The target is a DUF3486 family protein from the Terrabacteria group, possibly a single domain of it.

Target sequence: MREPEHHHLPAWVRRAFGQARPILADQLDALTGDARTQFERGIDDITSRINEGKFSQAFNYPQLILHGQELYRQQRREQAEAARAQRSLESARRRVQEALRDGAGRLTPEISARLNKSLRAADGVESVKAVEADVRQALDAAHGVEERRRDREISRTKSRIQKTATSSEPAEDWQDVLRRLQEQMTADESA

Starting minibinder sequence: MKLKKKKKKDDSMPFRENKKAFARLLRFYYEEGKAVLKKSGNEEEFKQFEKKLKEMYKRFEKR

The two are predicted to dock like this:
């Protein structure tokens, strides 16, 4: 930061800057980017006016320090918001990766590869959520296909049992076969 | 799982040292304002200046 250098600098101005300087320096070191540039320009503006002989400008150091405090608080808020957004994005990506992993056995390799490529290309929360919706739709569709396949198998089995029953096979044997088949299919679906 | 020790949360930046330094700075301006404004017959202006310094200190402490 520029320091006051006027050839007839009043002692009170020199003392005012001397007391403000450690605070201004700490604030300048803590600020980054545009906020730091803006704050440093504010310091240098006061210095320039003092060097022009406008010594009452030294009374503005307390207000400049309050401005530096406001800039620092805003910077902390922005950094916290950015950190939360980044964690949310990473968490959303992880959820989608887990859904793809857990559903890998129910998706064709082609669909799985397409959805993974879409996830790698997603660079924001909205695009990750769109991929998540696509993954859910694909898994729901795969589940519907598996349900229809199971229902057709049950129907075919019931038809075979009905044909067997019309051929006068023992009812006791027929009922035992049907019971075991339904128990086996329920157990396989639960596994 | 708890975070590790937060040794500097109240000292995030030299804020506590800056608080004391800012109080000294404002006290300095109070004395300079008294020497300049009050002695020259501008007592109402000095009272407004004093009030402003107190408000600045409160604003600086605000997080």
């Amino acid at each position: 930061m520029r320091e006051p250098e006027h050839h007839h600098l009043p002692a009170w101005v020199r003392r005012a800057f001397g007391q403000a300087r450690p605070i201004l320096a700490d604030q300048l070191d803590a600020l980054t980017g545009d906020a730091r540039t803006q704050f440093e320009r504010g310091i240098d503006d006061i210095t320039s006016r003092i060097n022009e002989g406008k010594f009452s400008q030294a009374f503005n150091y307390p207000q400049l320090i309050l401005h530096g405090q406001e800039l620092y608080r805003q910077q902390r808020r922005e950094q916290a918001e950015a950190a939360r957004a980044q964690r949310s994005l990473e968490s959303a990506r992880r959820r989608v990766q887990e859904a793809l992993r857990d559903g890998a056995g129910r998706l064709t390799p082609e669909i799985s590869a397409r959805l993974n490529k879409s996830l790698r290309a997603a660079d924001g929360v909205e695009s990750v959520k769109a991929v998540e919706a696509d993954v859910r739709q694909a898994l729901d569709a795969a589940h519907g296909v598996e349900e229809r396949r199971r229902d057709r198998e049950i129907s075919r089995t019931k038809s075979r049992i009905q044909k067997t029953a019309t051929s006068s096979e023992p009812a006791e044997d027929w009922q035992d076969v049907l019971r075991r088949l339904q128990e086996q299919m329920t157990a396989d679906e639960s596994a | 799982m708890k975070l590790k020790k937060k040794k500097k949360k109240d000292d995030s930046m030299p804020f506590r040292e800056n608080k004391k330094a800012f109080a000294r700075l404002l006290r300095f301006y109070y004395e300079e304002g008294k020497a300049v404004l009050k002695k020259s017959g501008n007592e109402e202006e000095f009272k407004q200046f004093e009030k402003k310094l107190k408000e600045m200190y409160k604003r600086f402490e605000k997080r």

All structures and outcomes here are model-based predictions, with no experimental test behind them.

Q: Methionine 56, in the binder's second helix, packs against target Pro62 and Leu66. What happens when it is mutated to asparagine?

A: The mutation is predicted to be severely damaging, so the starting design remains the running best. Asn56 reaches only target Leu66, and the binder shifts. A short, polar side chain probably covers this hydrophobic patch poorly.

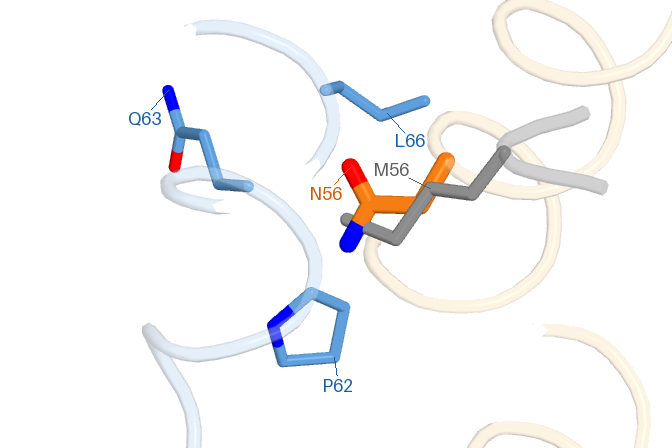
Binder methionine 56 to asparagine near target Pro62, Gln63 and Leu66, with the old side chain gray, the new one orange and the target blue. These views use one predicted model apiece and draw its polar contacts as dashes; the description keeps to bonds found in a majority of the models.

Q: The binder's C-terminal residue just grazes target Arg73. What does mutating it, arginine 63 to tyrosine, do?

A: It is predicted to be tolerated, and the running best stands. Tyr63 packs against target Gln69 and Arg73, but binder Phe60 and Lys62 lose their backbone hydrogen bonds to that arginine. Gain and loss may cancel.

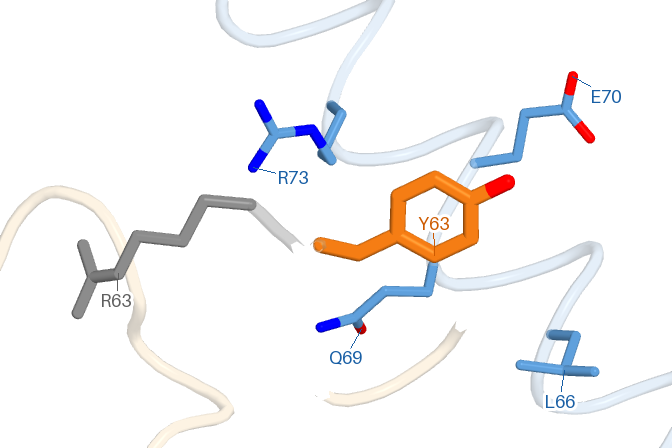
Binder arginine 63 to tyrosine near target Gln69 and Arg73.

Q: In the binder's first helix, Phe22 contacts target Ile23, Pro62, Ile65 and Leu66; in the second, Glu61 brushes target Arg73. How does phenylalanine 22 to methionine fare together with glutamate 61 to arginine?

A: The pair is predicted to weaken binding and is dropped. Met22 keeps only target Ile65, and Arg61 has no steady partner. Losing the broad ring is a plausible cause, though neither mutation is tried alone.

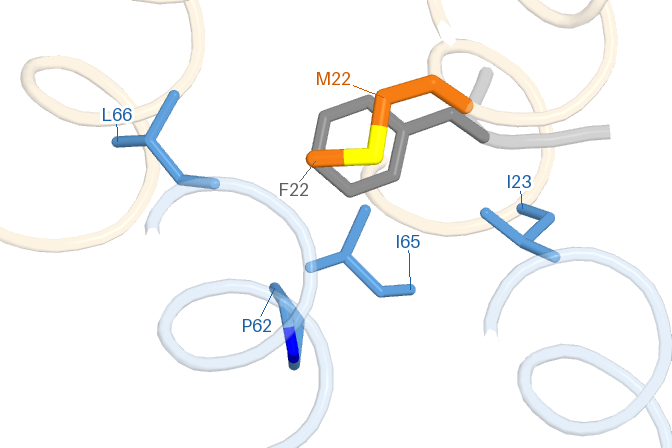
Binder phenylalanine 22 to methionine near target Ile23, Pro62, Ile65 and Leu66.

Q: Asp11, in the binder's N-terminal loop, makes no lasting target contact. What follows from aspartate 11 to tyrosine with glutamate 61 to glutamine, at the position brushing target Arg73?

A: This design is predicted to stabilize the complex and becomes the running best. Neither new residue touches the target steadily, so their contacts do not explain the gain. The binder repositions: its Tyr29 gains contact with target Tyr61 and a hydrogen bond to the backbone of target Ala16, while its Phe22 loses some packing.

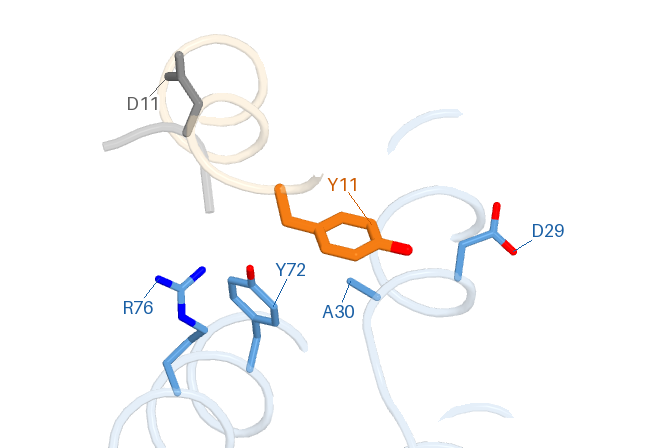
Binder aspartate 11 to tyrosine near target Asp29, Ala30, Tyr72 and Arg76, with the old binder overlaid on the new pose.

Q: Glu32, in the binder's first helix, forms a salt bridge with target Arg15. What is the effect of glutamate 32 to aspartate?

A: Binding is predicted to weaken, and the mutation is discarded. Asp32 loses the bridge and only skims target Trp12, while binder Tyr29 gives up its recent gains. The charge is the same, so shorter reach is the likely problem.

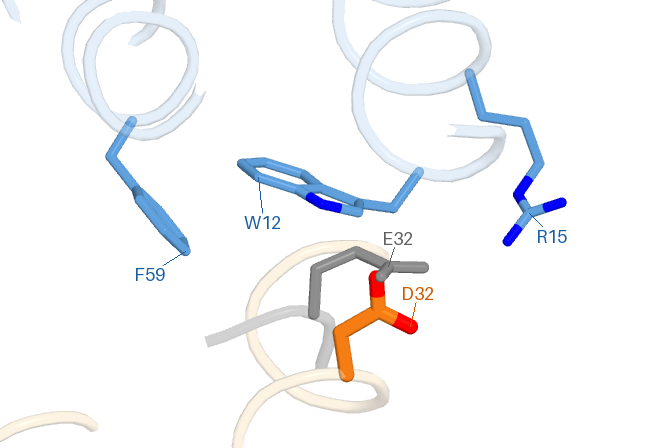
Binder glutamate 32 to aspartate near target Trp12, Arg15 and Phe59.

Q: Arg59, in the binder's second helix, lies against target Leu66 and forms a salt bridge with target Glu70. What about arginine 59 to leucine?

A: The change is predicted to be neutral, and the running best keeps arginine. Leu59 preserves the packing on target Leu66 without the bridge, suggesting that this charge pair is dispensable.

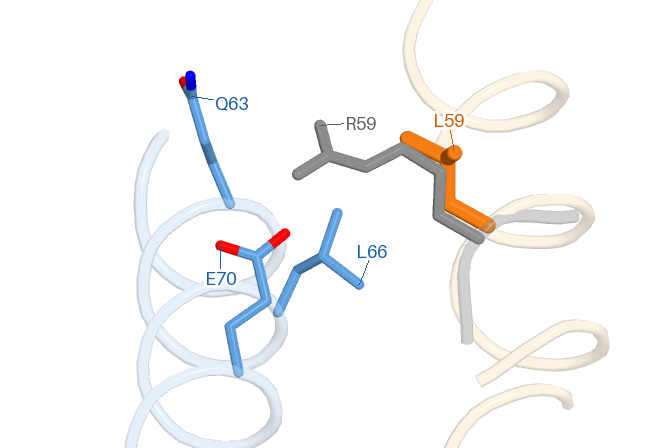
Binder arginine 59 to leucine near target Gln63, Leu66 and Glu70.

Q: Leu53, in the binder's second helix, packs on target Pro62, and binder Arg63 sits near the like charges of target Arg73 and Arg77. What if we combine leucine 53 to lysine with arginine 63 to lysine?

A: The combination is predicted to destabilize the complex greatly and is rejected. Lys53 loses steady target contact, while Lys63 makes a backbone hydrogen bond to target Arg73. Since position 63 tolerated tyrosine, suspicion falls on the charge replacing a hydrophobic contact at 53, though this is not isolated.

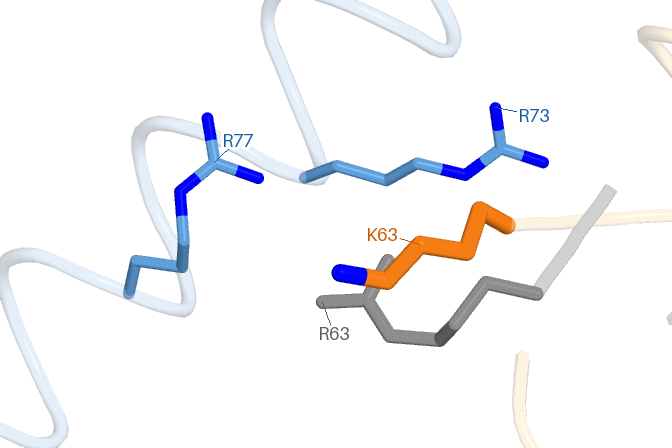
Binder arginine 63 to lysine near target Arg73 and Arg77.

Q: In the running best, Asn18 of the binder's first helix has no steady target partner. How does asparagine 18 to glutamine perform?

A: It is predicted to be advantageous, giving a new running best. Gln18 only grazes target Asp26, but the pose shifts: binder Lys9 now packs on target Ala30 and Thr32, and binder Asp10 hydrogen-bonds to target Tyr72. Binder Tyr29 loses some contacts, so the benefit may come from the newly engaged loop.

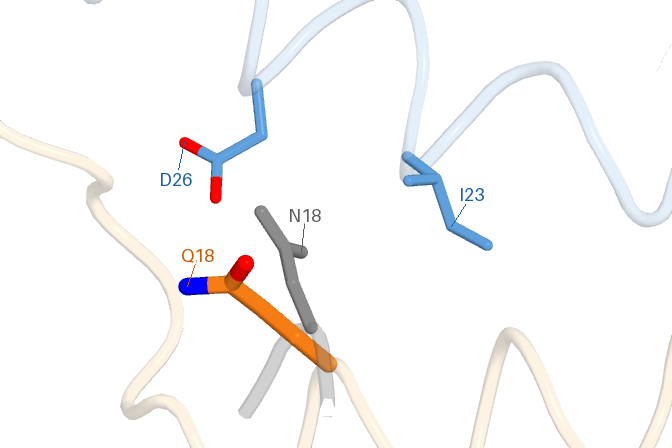
Binder asparagine 18 to glutamine near target Ile23 and Asp26.

Q: Binder Arg59 still contacts target Leu66 and Glu70. What does arginine 59 to tryptophan do?

A: It is predicted to weaken binding sharply and is not kept. Trp59 retains target Leu66, but binder Phe60 loses its packing on target Ile65, and binder Phe60 and Lys62 lose backbone hydrogen bonds. Leucine gave up the salt bridge harmlessly, so the bulky ring probably disturbs the helix end.

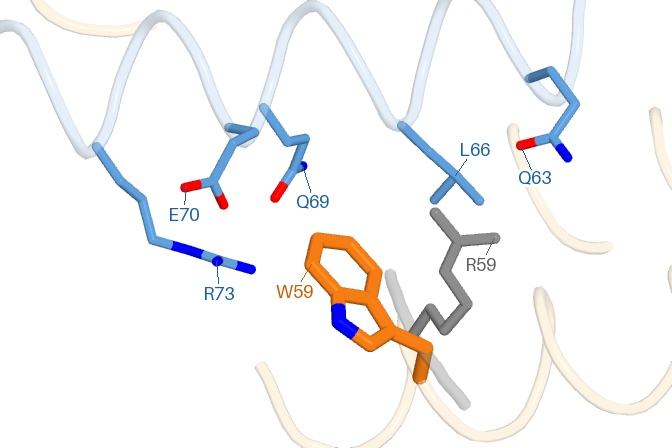
Binder arginine 59 to tryptophan near target Leu66, Gln69, Glu70 and Arg73.

Q: Binder Lys9 rests on target Ala30 and Thr32. Leu25, in the binder's first helix, packs on target Gln19 and Ala20, with a backbone hydrogen bond to Gln19. How do lysine 9 to arginine and leucine 25 to valine fare?

A: Together they are predicted to be damaging, leaving the running best unchanged. Arg9 finds no steady partner. Val25 touches target Gln19 and Ile65 but loses Ala20 and the hydrogen bond. Either the loosened loop or valine's shorter, branched shape could be responsible.

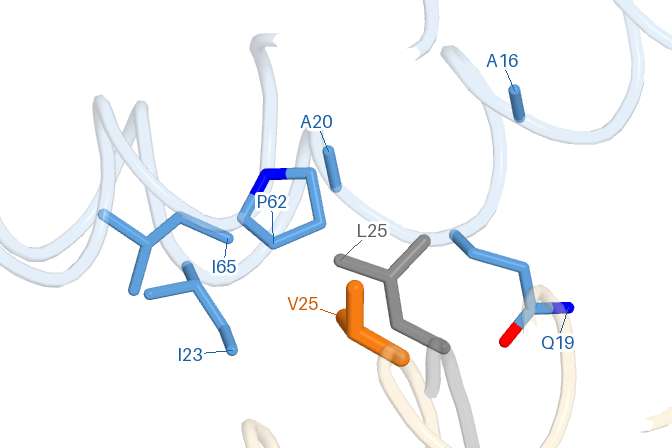
Binder leucine 25 to valine near target Gln19, Ala20 and Ile65.

Q: Binder Glu32 now only brushes target Trp12, and Phe49 in the binder's second helix packs on target Phe59. What comes of glutamate 32 to lysine plus phenylalanine 49 to leucine?

A: The pair is predicted to be tolerated, without displacing the running best. Lys32 packs on target Trp12, while Leu49 loses steady contact, so the effects may offset. Alongside the aspartate result, this hints that length matters more than charge at 32.

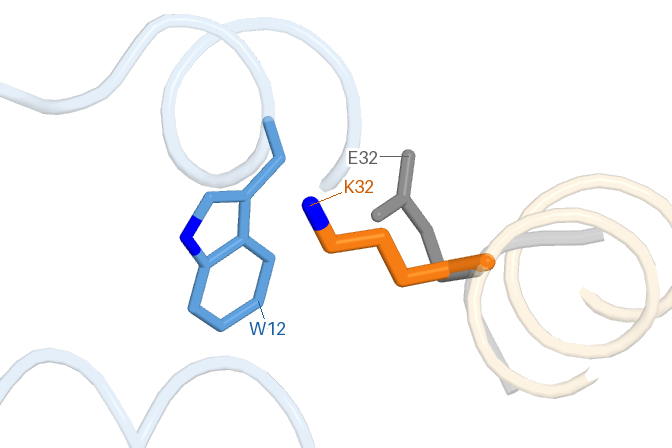
Binder glutamate 32 to lysine near target Trp12.

Q: Ser12, in the binder's loop, hydrogen-bonds to target Asp26 through both backbone and side chain. What happens with serine 12 to lysine?

A: Predicted binding is about the same, and serine stays. Lys12 keeps the backbone bond and trades the side-chain bond for a salt bridge with target Asp29, apparently an even exchange.

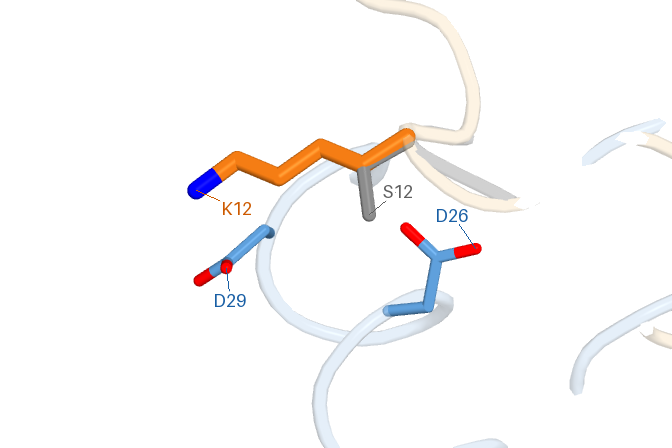
Binder serine 12 to lysine near target Asp26 and Asp29, with the old binder overlaid on the new pose.

Q: Tyr29, in the binder's first helix, packs on target Ala58, Phe59 and Pro62 and hydrogen-bonds to the Ala58 backbone. What does tyrosine 29 to glutamate do alongside lysine 9 to isoleucine, at the position touching target Ala30 and Thr32?

A: This design is predicted to be severely damaging and is set aside. Glu29 keeps target Phe59 and Pro62 but loses Ala58. Ile9 merely grazes target Arg76, and binder Asp10 and Tyr11 lose contacts too. A charge against a nonpolar surface and a loosened loop may both contribute.

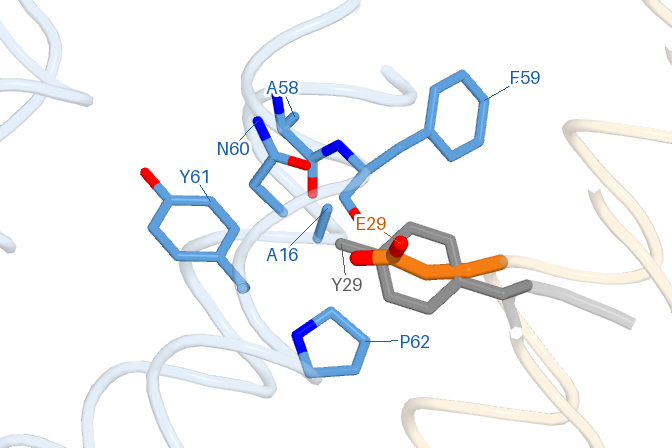
Binder tyrosine 29 to glutamate near target Ala58, Phe59 and Pro62.

Q: Ala21, in the binder's first helix, touches target Ile23, and binder Tyr29 still contacts target Ala58, Phe59 and Pro62. What about alanine 21 to leucine with tyrosine 29 to leucine?

A: The pair is predicted to strengthen binding and becomes the running best. Leu21 packs on target Ile23, Leu29 on target Phe59 and Pro62, and binder Gln18 gains a hydrogen bond to target Asp26. Leu29 touches the same residues as glutamate did, so its nonpolar character may be what suits the site, though Leu21 could account for the gain.

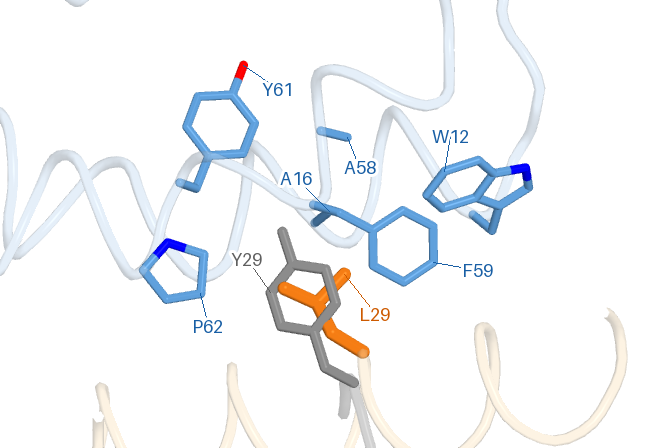
Binder tyrosine 29 to leucine near target Ala58, Phe59 and Pro62.

Q: Binder Leu21 packs on target Ile23, and binder Met56 on target Pro62, Gln63 and Leu66. What results from leucine 21 to tyrosine with methionine 56 to valine?

A: The mutations are predicted to destabilize the complex and are dropped. Tyr21 adds target Pro22, but Val56 loses target Gln63, and binder Phe22 loses target Leu66. As with asparagine, a shorter residue at 56 may fall short, although the tyrosine could share the blame.

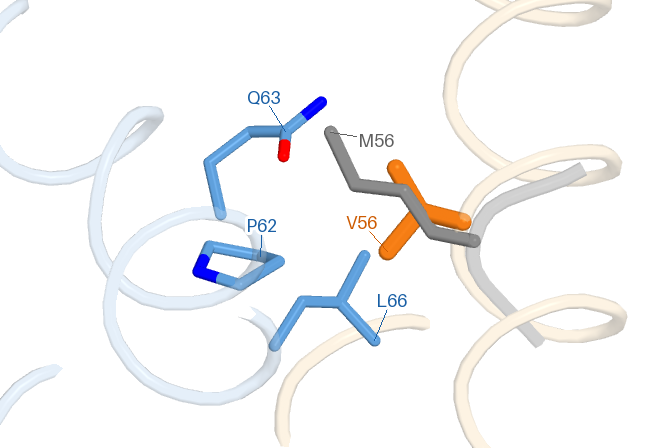
Binder methionine 56 to valine near target Pro62, Gln63 and Leu66.

The best design overall carries aspartate 11 to tyrosine, asparagine 18 to glutamine, alanine 21 to leucine, tyrosine 29 to leucine and glutamate 61 to glutamine. It is predicted to bind far better than the start, with a confidently modelled interface.

Final sequence: MKLKKKKKKDYSMPFREQKKLFARLLRFLYEEGKAVLKKSGNEEEFKQFEKKLKEMYKRFQKR

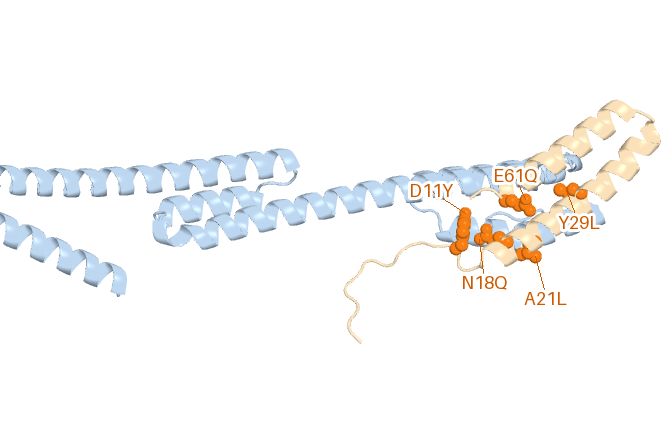
The final complex, with the target pale blue, the binder pale orange and side chains that differ from the start as orange spheres.

The predictions favor hydrophobic coverage of target Phe59, Pro62, Ile65 and Leu66, supplied by binder Phe22, Leu26, Leu29, Phe49, Met56 and Phe60. Binder Leu21, Leu25 and Phe28 extend that coverage along the target helix from Trp12 to Ile23, and a long side chain at binder position 32 reaches target Trp12.

They also favor an engaged N-terminal loop, with binder Lys9 on target Ala30 and Thr32, and binder Asp10 and Tyr11 at target Tyr72. Nearby, target Asp26 takes hydrogen bonds from binder Ser12, Met13 and Gln18. Salt bridges appear less important than packing.

On the binder, the predictions argue against asparagine at 56, aspartate at 32 and tryptophan at 59. Less certainly, because these mutations came in pairs, they disfavor charges at 29 and 53, smaller side chains at 22, 25 and 56, and replacing Lys9.